# Mutating a minibinder against an Lrp/AsnC family regulator

Our target is an Lrp/AsnC family transcriptional regulator from Bacillota.

Target sequence: MICLQSGGAIEGKIVELIGEYGALQMEQLQRYFSIEDTQMEKIIRKLVKKGRLVSDKENGYIKAFEQKTYDEGLAQCFWVVLDLKEAIEFHAVGRYPLLIAVYADGEAYEIYSCKKGDEMFLCHVIERLQEKVQGKVLIVLEDTEQIGKLQGINCIFCTVSREGEVRYYESSAVSTEAEPPA

Starting minibinder: MTEEEVEEEAREVLEELKRGKREGRSKRYLFRLRLEMLDLFLEYGDLSEKLEKYYREFFSEYYS

Backbone model:
Amino acid sequence: MICLQSGGAIEGKIVELIGEYGALQMEQLQRYFSIEDTQMEKIIRKLVKKGRLVSDKENGYIKAFEQKTYDEGLAQCFWVVLDLKEAIEFHAVGRYPLLIAVYADGEAYEIYSCKKGDEMFLCHVIERLQEKVQGKVLIVLEDTEQIGKLQGINCIFCTVSREGEVRYYESSAVSTEAEPPA
Amino acid sequence: MTEEEVEEEAREVLEELKRGKREGRSKRYLFRLRLEMLDLFLEYGDLSEKLEKYYREFFSEYYS
Repeated sequence: MICLQSGGAIEGKIVELIGEYGALQMEQLQRYFSIEDTQMEKIIRKLVKKGRLVSDKENGYIKAFEQKTYDEGLAQCFWVVLDLKEAIEFHAVGRYPLLIAVYADGEAYEIYSCKKGDEMFLCHVIERLQEKVQGKVLIVLEDTEQIGKLQGINCIFCTVSREGEVRYYESSAVSTEAEPPA
Repeated sequence: MTEEEVEEEAREVLEELKRGKREGRSKRYLFRLRLEMLDLFLEYGDLSEKLEKYYREFFSEYYS
């Protein structure tokens, strides 16, 4: 579990963050730590030389170890973490299909990634969880067309551009459903 | 994991929450327990009525 308010050296924090997420992009690291491009590049080069991290220059990301594969869905959800960073106290990688658990402003959030074709499965999982849990749900979509297939979920939908820009869409089900039957 | 193993782990996580609240453990510690319970329910929630009871009791206690 990553704590934004923890003390410690920046090199150790970078290794810890990449260890939690497995692999992250250089721009994600720069934005998370608010460190300028040239400075971050120097730090990463040093950590790679020490064997603390692995650079995948061909694909543009930094890995925890050589065999680690890049999880595109998790990386997309991390852009949502970056967009909410100022409010976050803690975040951690969860078990599939929950990708990221976040604690922000005294509230818990669950971030999911919804691939095309997974909408009905994700609906089932989230509906079952929401019967018991008071957390807030964010769903990162590949395409806004998926919203129609995720009807009935009380959540916030997100899309993430290639540049890491997050856009937010409220579900129409929050106030207008009156209530599901008990 | 077996049904009995999942039930025992969920019971232990619930007891750790209760103890952690009594002992004044950090928000970070309690949030980690929340994630552990979610992970158990996401993977094994169809296996056991006891798991569902521990899950419900956990979140009732967590938000109290």

Every structure and binding effect here comes from computation rather than measurement.

## p.Phe31Ala, p.Arg32Tyr, p.Gly45Trp and p.Arg56Ser

My guess, from the prediction, is that these four mutations greatly weaken binding. In the starting design, our first incumbent, Phe31 on helix 2 nestles among the target's Met1, Phe90, Ala101, Val102, Tyr103 and Ala108. Binder Arg32 touches target Met1, the Gly45 backbone hydrogen-bonds to target Arg128, and Arg56, on helix 3, sits near target Lys132. The mutant cannot be placed reliably. Losing the ring is a plausible cause, but we cannot separate it from the rest.

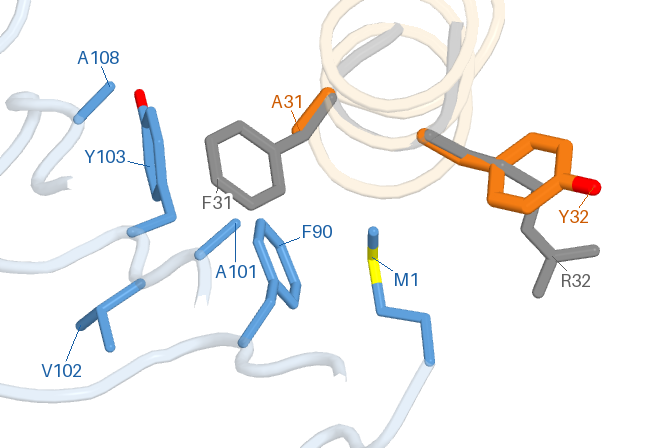
Mutations p.Phe31Ala and p.Arg32Tyr are overlaid on the earlier pose, with old side chains gray, new ones orange, and target residues, including Met1, Phe90 and Tyr103, blue. Throughout, dashed lines are the polar contacts of just the one model drawn; the text counts only contacts that most of the models share.

## p.Tyr55Arg

Now we look at p.Tyr55Arg. The predicted call: it does about nothing to binding. On helix 3, tyrosine touches target Leu129, Lys132 and Val133, while arginine keeps only Lys132. Binder Leu38 picks up target Leu98 and Leu129, which may compensate. The incumbent stays.

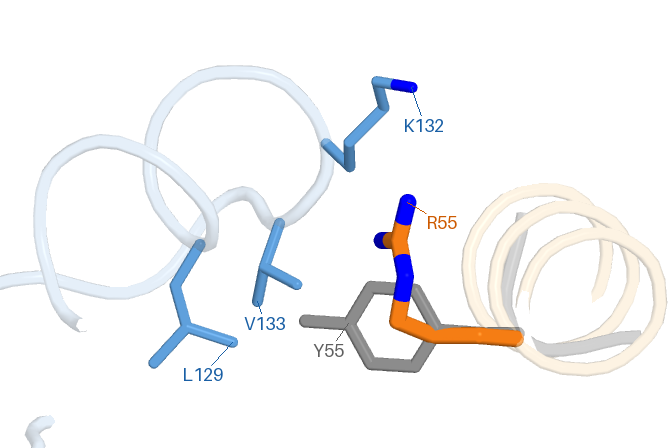
Here is p.Tyr55Arg beside target Leu129, Lys132 and Val133.

## p.Phe31Met

In the p.Phe31Met mutant, the binder's predicted hold on the target is much weaker. No dependable arrangement emerges, and this time a single mutation is responsible. Methionine is hydrophobic but flexible, so I infer that the target strands carrying Phe90 and Tyr103 prefer a flat, rigid ring. We keep phenylalanine.

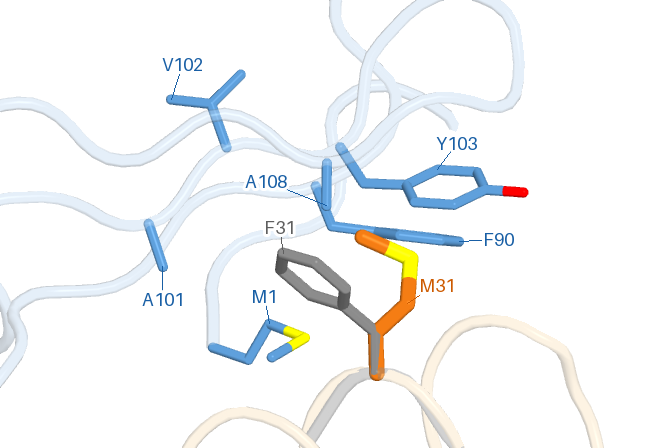
Mutation p.Phe31Met is overlaid on the earlier pose near target Phe90, Ala101 and Tyr103.

## p.Leu38Ile

I expect p.Leu38Ile to strengthen binding. Leucine, on helix 2, lies against the target's charged Glu110, whereas isoleucine meets target Leu129 and Val133. Moving the branch point seems to give this oily side chain better company, although binder Arg34 loses target Ala108 and binder Tyr55 loses target Val133. This mutant becomes the incumbent.

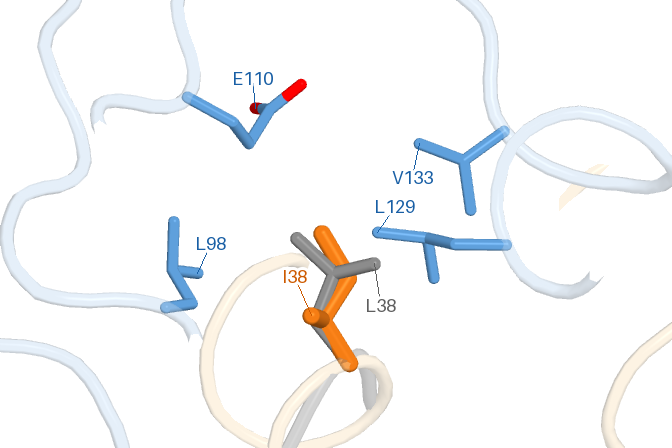
We see p.Leu38Ile among target Leu98, Glu110, Leu129 and Val133.

## p.Arg28Lys, p.Phe31Ile and p.Leu35Arg

Take these three helix 2 mutations together. The predicted call: sharply reduced binding. In the incumbent, Arg28 hydrogen-bonds to the backbone of target Met1, while Phe31 and Leu35 both cover target Ala101. With no trustworthy mutant complex, I can only suspect that this nonpolar patch misses the ring and dislikes the charge. We keep none of them.

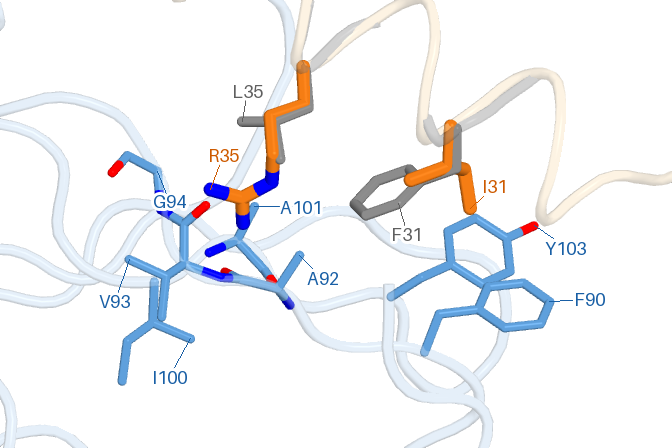
Mutations p.Leu35Arg and p.Phe31Ile are overlaid on the earlier pose near target Phe90, Ala92 and Ala101.

## p.Phe31Arg, p.Leu35Trp and p.Asp39Tyr

In this triple mutant, the modelled hold is far weaker. Binder positions 31 and 35 bring charge and bulk to the patch around target Ala101, and tyrosine replaces an aspartate that hydrogen-bonds to the backbone of target Arg95. Any of these could hurt, and the new contacts are too uncertain to read. The incumbent stands.

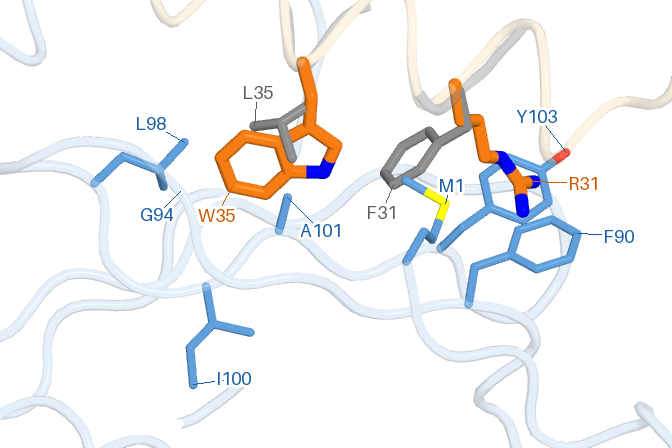
Mutations p.Leu35Trp and p.Phe31Arg are overlaid on the earlier pose near target Phe90, Leu98 and Tyr103.

## p.Lys27Leu, p.Arg32Leu, p.Arg34Val and p.Asp39Tyr

My expectation is that these four mutations weaken binding severely. All remove charges from helix 2, including Lys27 and Arg34, which form salt bridges with target Glu89 and Glu110. Neutral replacements cannot make those bridges, which may explain why the mutant finds no convincing position even with its Phe31 intact. We set it aside.

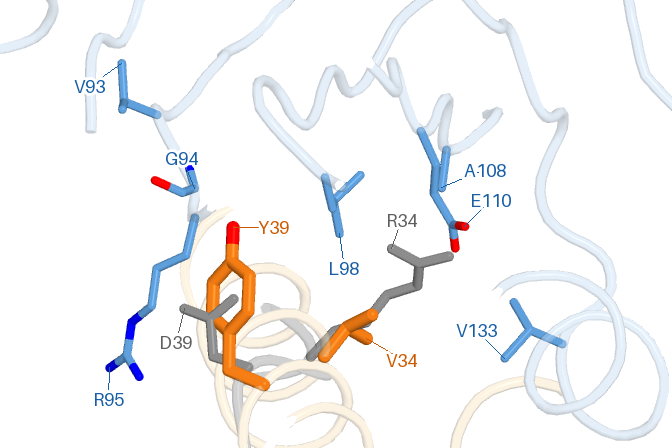
Here are p.Asp39Tyr and p.Arg34Val with target Arg95, Leu98 and Glu110.

## p.Arg25Lys, p.Arg28Glu, p.Tyr55Met and p.Arg56Glu

For this set of four, the predicted call is enhanced binding. Binder positions 55 and 56 still touch target Lys132, but glutamate at 56 plausibly relieves repulsion between positive charges. Binder Glu28 keeps target Phe90 and gives up the hydrogen bond to target Met1, while loop position 25 has no lasting contact either way.

Elsewhere, binder Arg32 gains a salt bridge to target Glu20 and a hydrogen bond to the backbone of target His91, while binder Lys27 loses its bridge. No mutation earns the credit alone, and all four enter the incumbent.

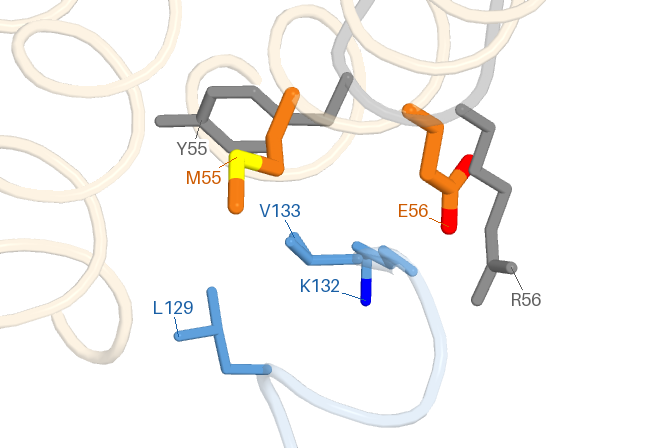
We see p.Tyr55Met and p.Arg56Glu beside target Leu129, Lys132 and Val133.

## p.Phe31Val, p.Leu40Phe and p.Asp46Ser

With these three mutations, the computed hold is much weaker. Binder Val31 reaches target Met1 and Tyr103 but lets go of Phe90, Ala101 and Val102. Binder Ser46 loses the salt bridge to target Arg128, and Phe40 finds no steady partner. Helix 2 seems to loosen in two places, and the incumbent remains.

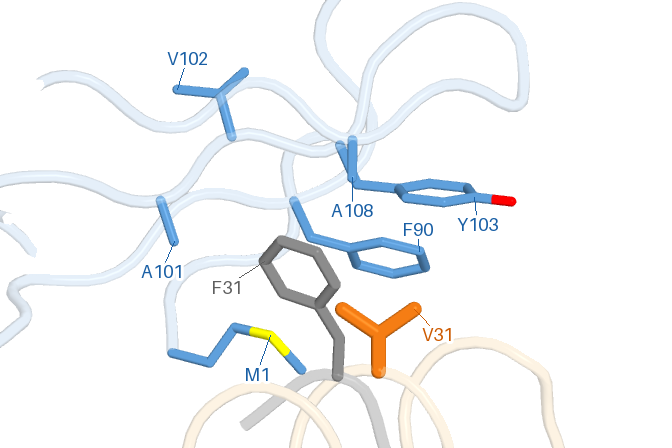
Mutation p.Phe31Val appears with target Met1, Phe90, Ala101 and Tyr103.

## p.Arg34Trp, p.Leu35Asn, p.Phe41Asp and p.Gly45Glu

My guess, following the calculation, is that this combination greatly weakens binding. The binder shifts. Its Trp34 touches target Glu110 without arginine's salt bridge, and its Asn35 only grazes target Ala92 and Ala101, which leucine covers. Binder Glu45 adds little contact. Binder Asp41 gains bridges to target Arg128 and Lys132, but these apparently cannot repay the losses, including its own ring. We keep the incumbent.

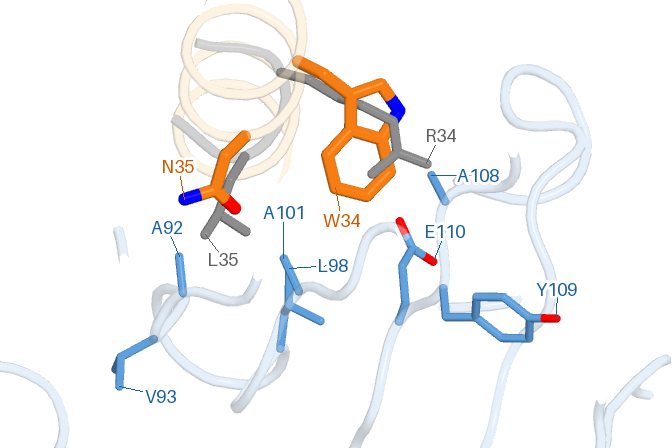
Here are p.Arg34Trp and p.Leu35Asn near target Ala92, Ala101 and Glu110.

## p.Asp39Asn

Now consider p.Asp39Asn. The predicted call: reduced binding. Asparagine touches target Gly94 and hydrogen-bonds to the backbone of target Arg95, but forfeits aspartate's salt bridge to that arginine. Binder Arg32 also loses contacts. Giving up the charge while remaining polar looks like a poor trade, and we pass on it.

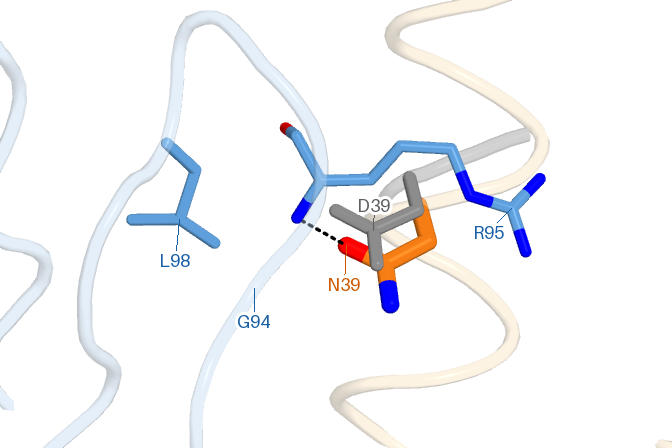
We see p.Asp39Asn beside target Gly94, Arg95 and Leu98.

## p.Leu40Tyr, p.Glu52Phe and p.Met55Ile

In this mutant, the predicted grip is far weaker. Binder Glu52, on helix 3, bridges target Arg128 and Lys132, which phenylalanine cannot do. Binder Ile55 loses methionine's contact with that lysine, and Tyr40 engages nothing consistently. I suspect this positive patch misses its acidic partner. Nothing carries forward.

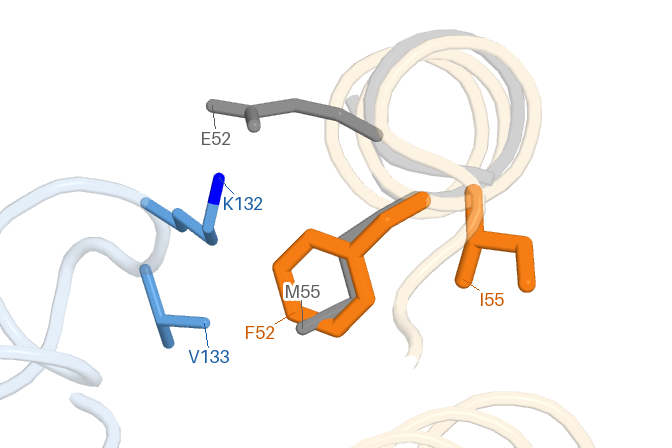
Mutations p.Glu52Phe and p.Met55Ile appear near target Lys132 and Val133, with the old binder overlaid on the new pose.

## p.Glu28Ile, p.Leu35Ala, p.Phe41Ser and p.Asp46Leu

I expect these four mutations to weaken binding greatly. Binder Ile28 adds contacts with target Glu89 and Tyr103. However, the binder's smaller Ala35 and Ser41 merely brush target Ala101 and Leu129, and its Leu46 abandons the bridge to target Arg128. Those losses probably outweigh the gain, and the incumbent stays.

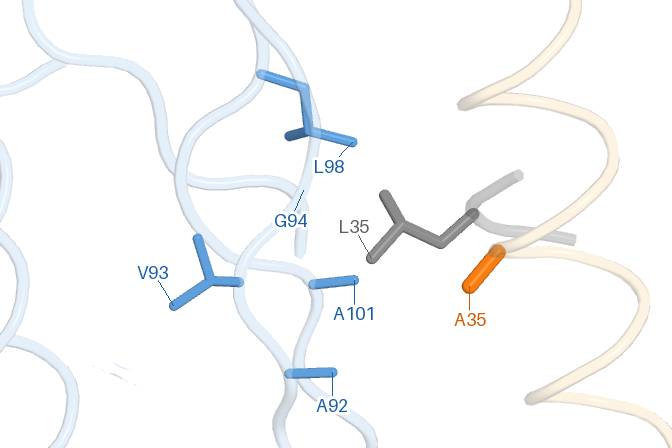
Here is p.Leu35Ala among target Ala92, Leu98 and Ala101.

## p.Leu40Arg, p.Glu56Val and p.Tyr63Ser

We turn to this trio, and the predicted call is reduced binding. Binder Tyr63, near the end of helix 3, rests on target Gln134 and hydrogen-bonds to its backbone, whereas serine hardly reaches it. Binder Val56 still touches target Lys132 but offers no opposite charge, and Arg40 has no stable partner. Lost reach and lost charge may both matter. We retain the incumbent.

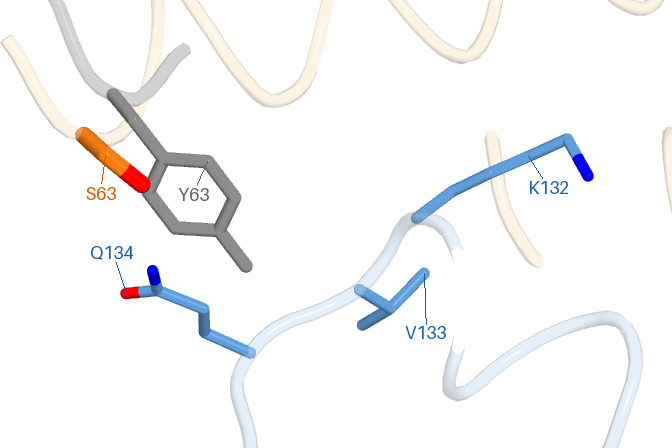
Mutation p.Tyr63Ser appears beside target Lys132, Val133 and Gln134.

## p.Asp39Leu, p.Leu42Ile and p.Ser60Glu

With these three mutations, the binder's modelled hold is stronger. Its Leu39 gives up the salt bridge but lies against target Gly94, Arg95 and Leu98. Its Ile42 keeps target Leu98 and Val125 and adds Pro97 and Leu129. Binder position 60 makes no steady contact before or after. Added nonpolar contact may repay the lost charge where asparagine cannot, though the mutations are not tested separately. All three join the incumbent.

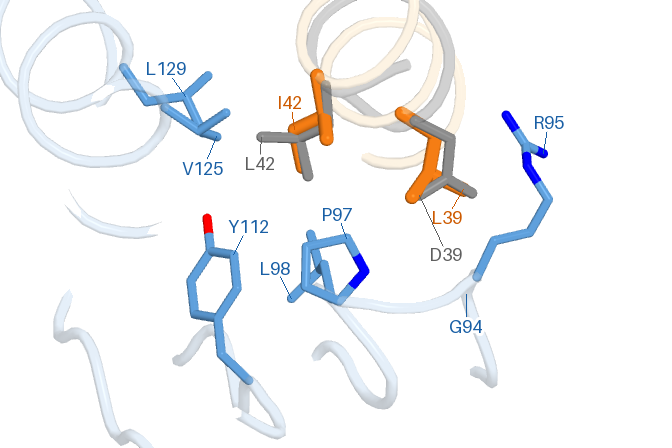
We see p.Leu42Ile and p.Asp39Leu among target Arg95, Pro97, Leu98, Val125 and Leu129.

## What this target wants

That incumbent is our best design, predicted to bind far better than the start, with a confidently modelled interface. It carries p.Arg25Lys, p.Arg28Glu, p.Leu38Ile, p.Asp39Leu, p.Leu42Ile, p.Tyr55Met, p.Arg56Glu and p.Ser60Glu.

Final sequence: MTEEEVEEEAREVLEELKRGKREGKSKEYLFRLRLEMILLFIEYGDLSEKLEKYMEEFFEEYYS

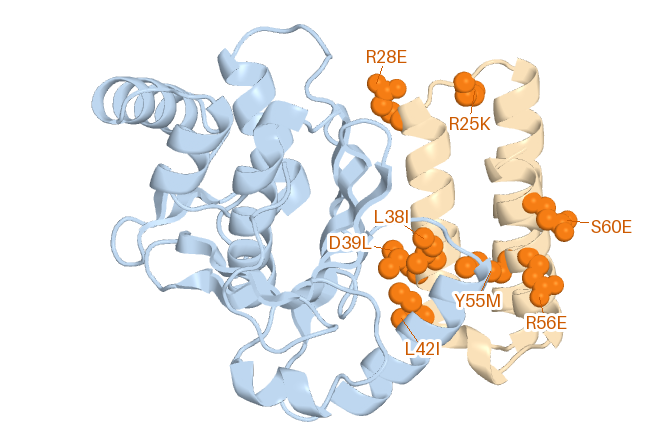
The whole final complex shows the target in pale blue, the binder in pale orange, and side chains that differ from the start as orange spheres.

The predictions favor a hydrophobic stripe along binder helix 2. That means phenylalanine at 31 and leucine at 35 against the target's strands, then isoleucine at 38, leucine at 39, phenylalanine at 41 and isoleucine at 42 around target Leu98 and Leu129. Single mutants support the choices at 31 and 38, while the others rest on combinations.

Around that stripe, they favor complementary charges: binder Arg34 facing target Glu110, and acids at binder positions 46, 52 and 56 facing target Arg128 and Lys132. Binder Tyr63 supplies the reach to target Gln134.

They argue against replacing the binder's Phe31, shrinking positions 35 or 41 or making them polar, and removing salt bridges without gaining nonpolar contact in return.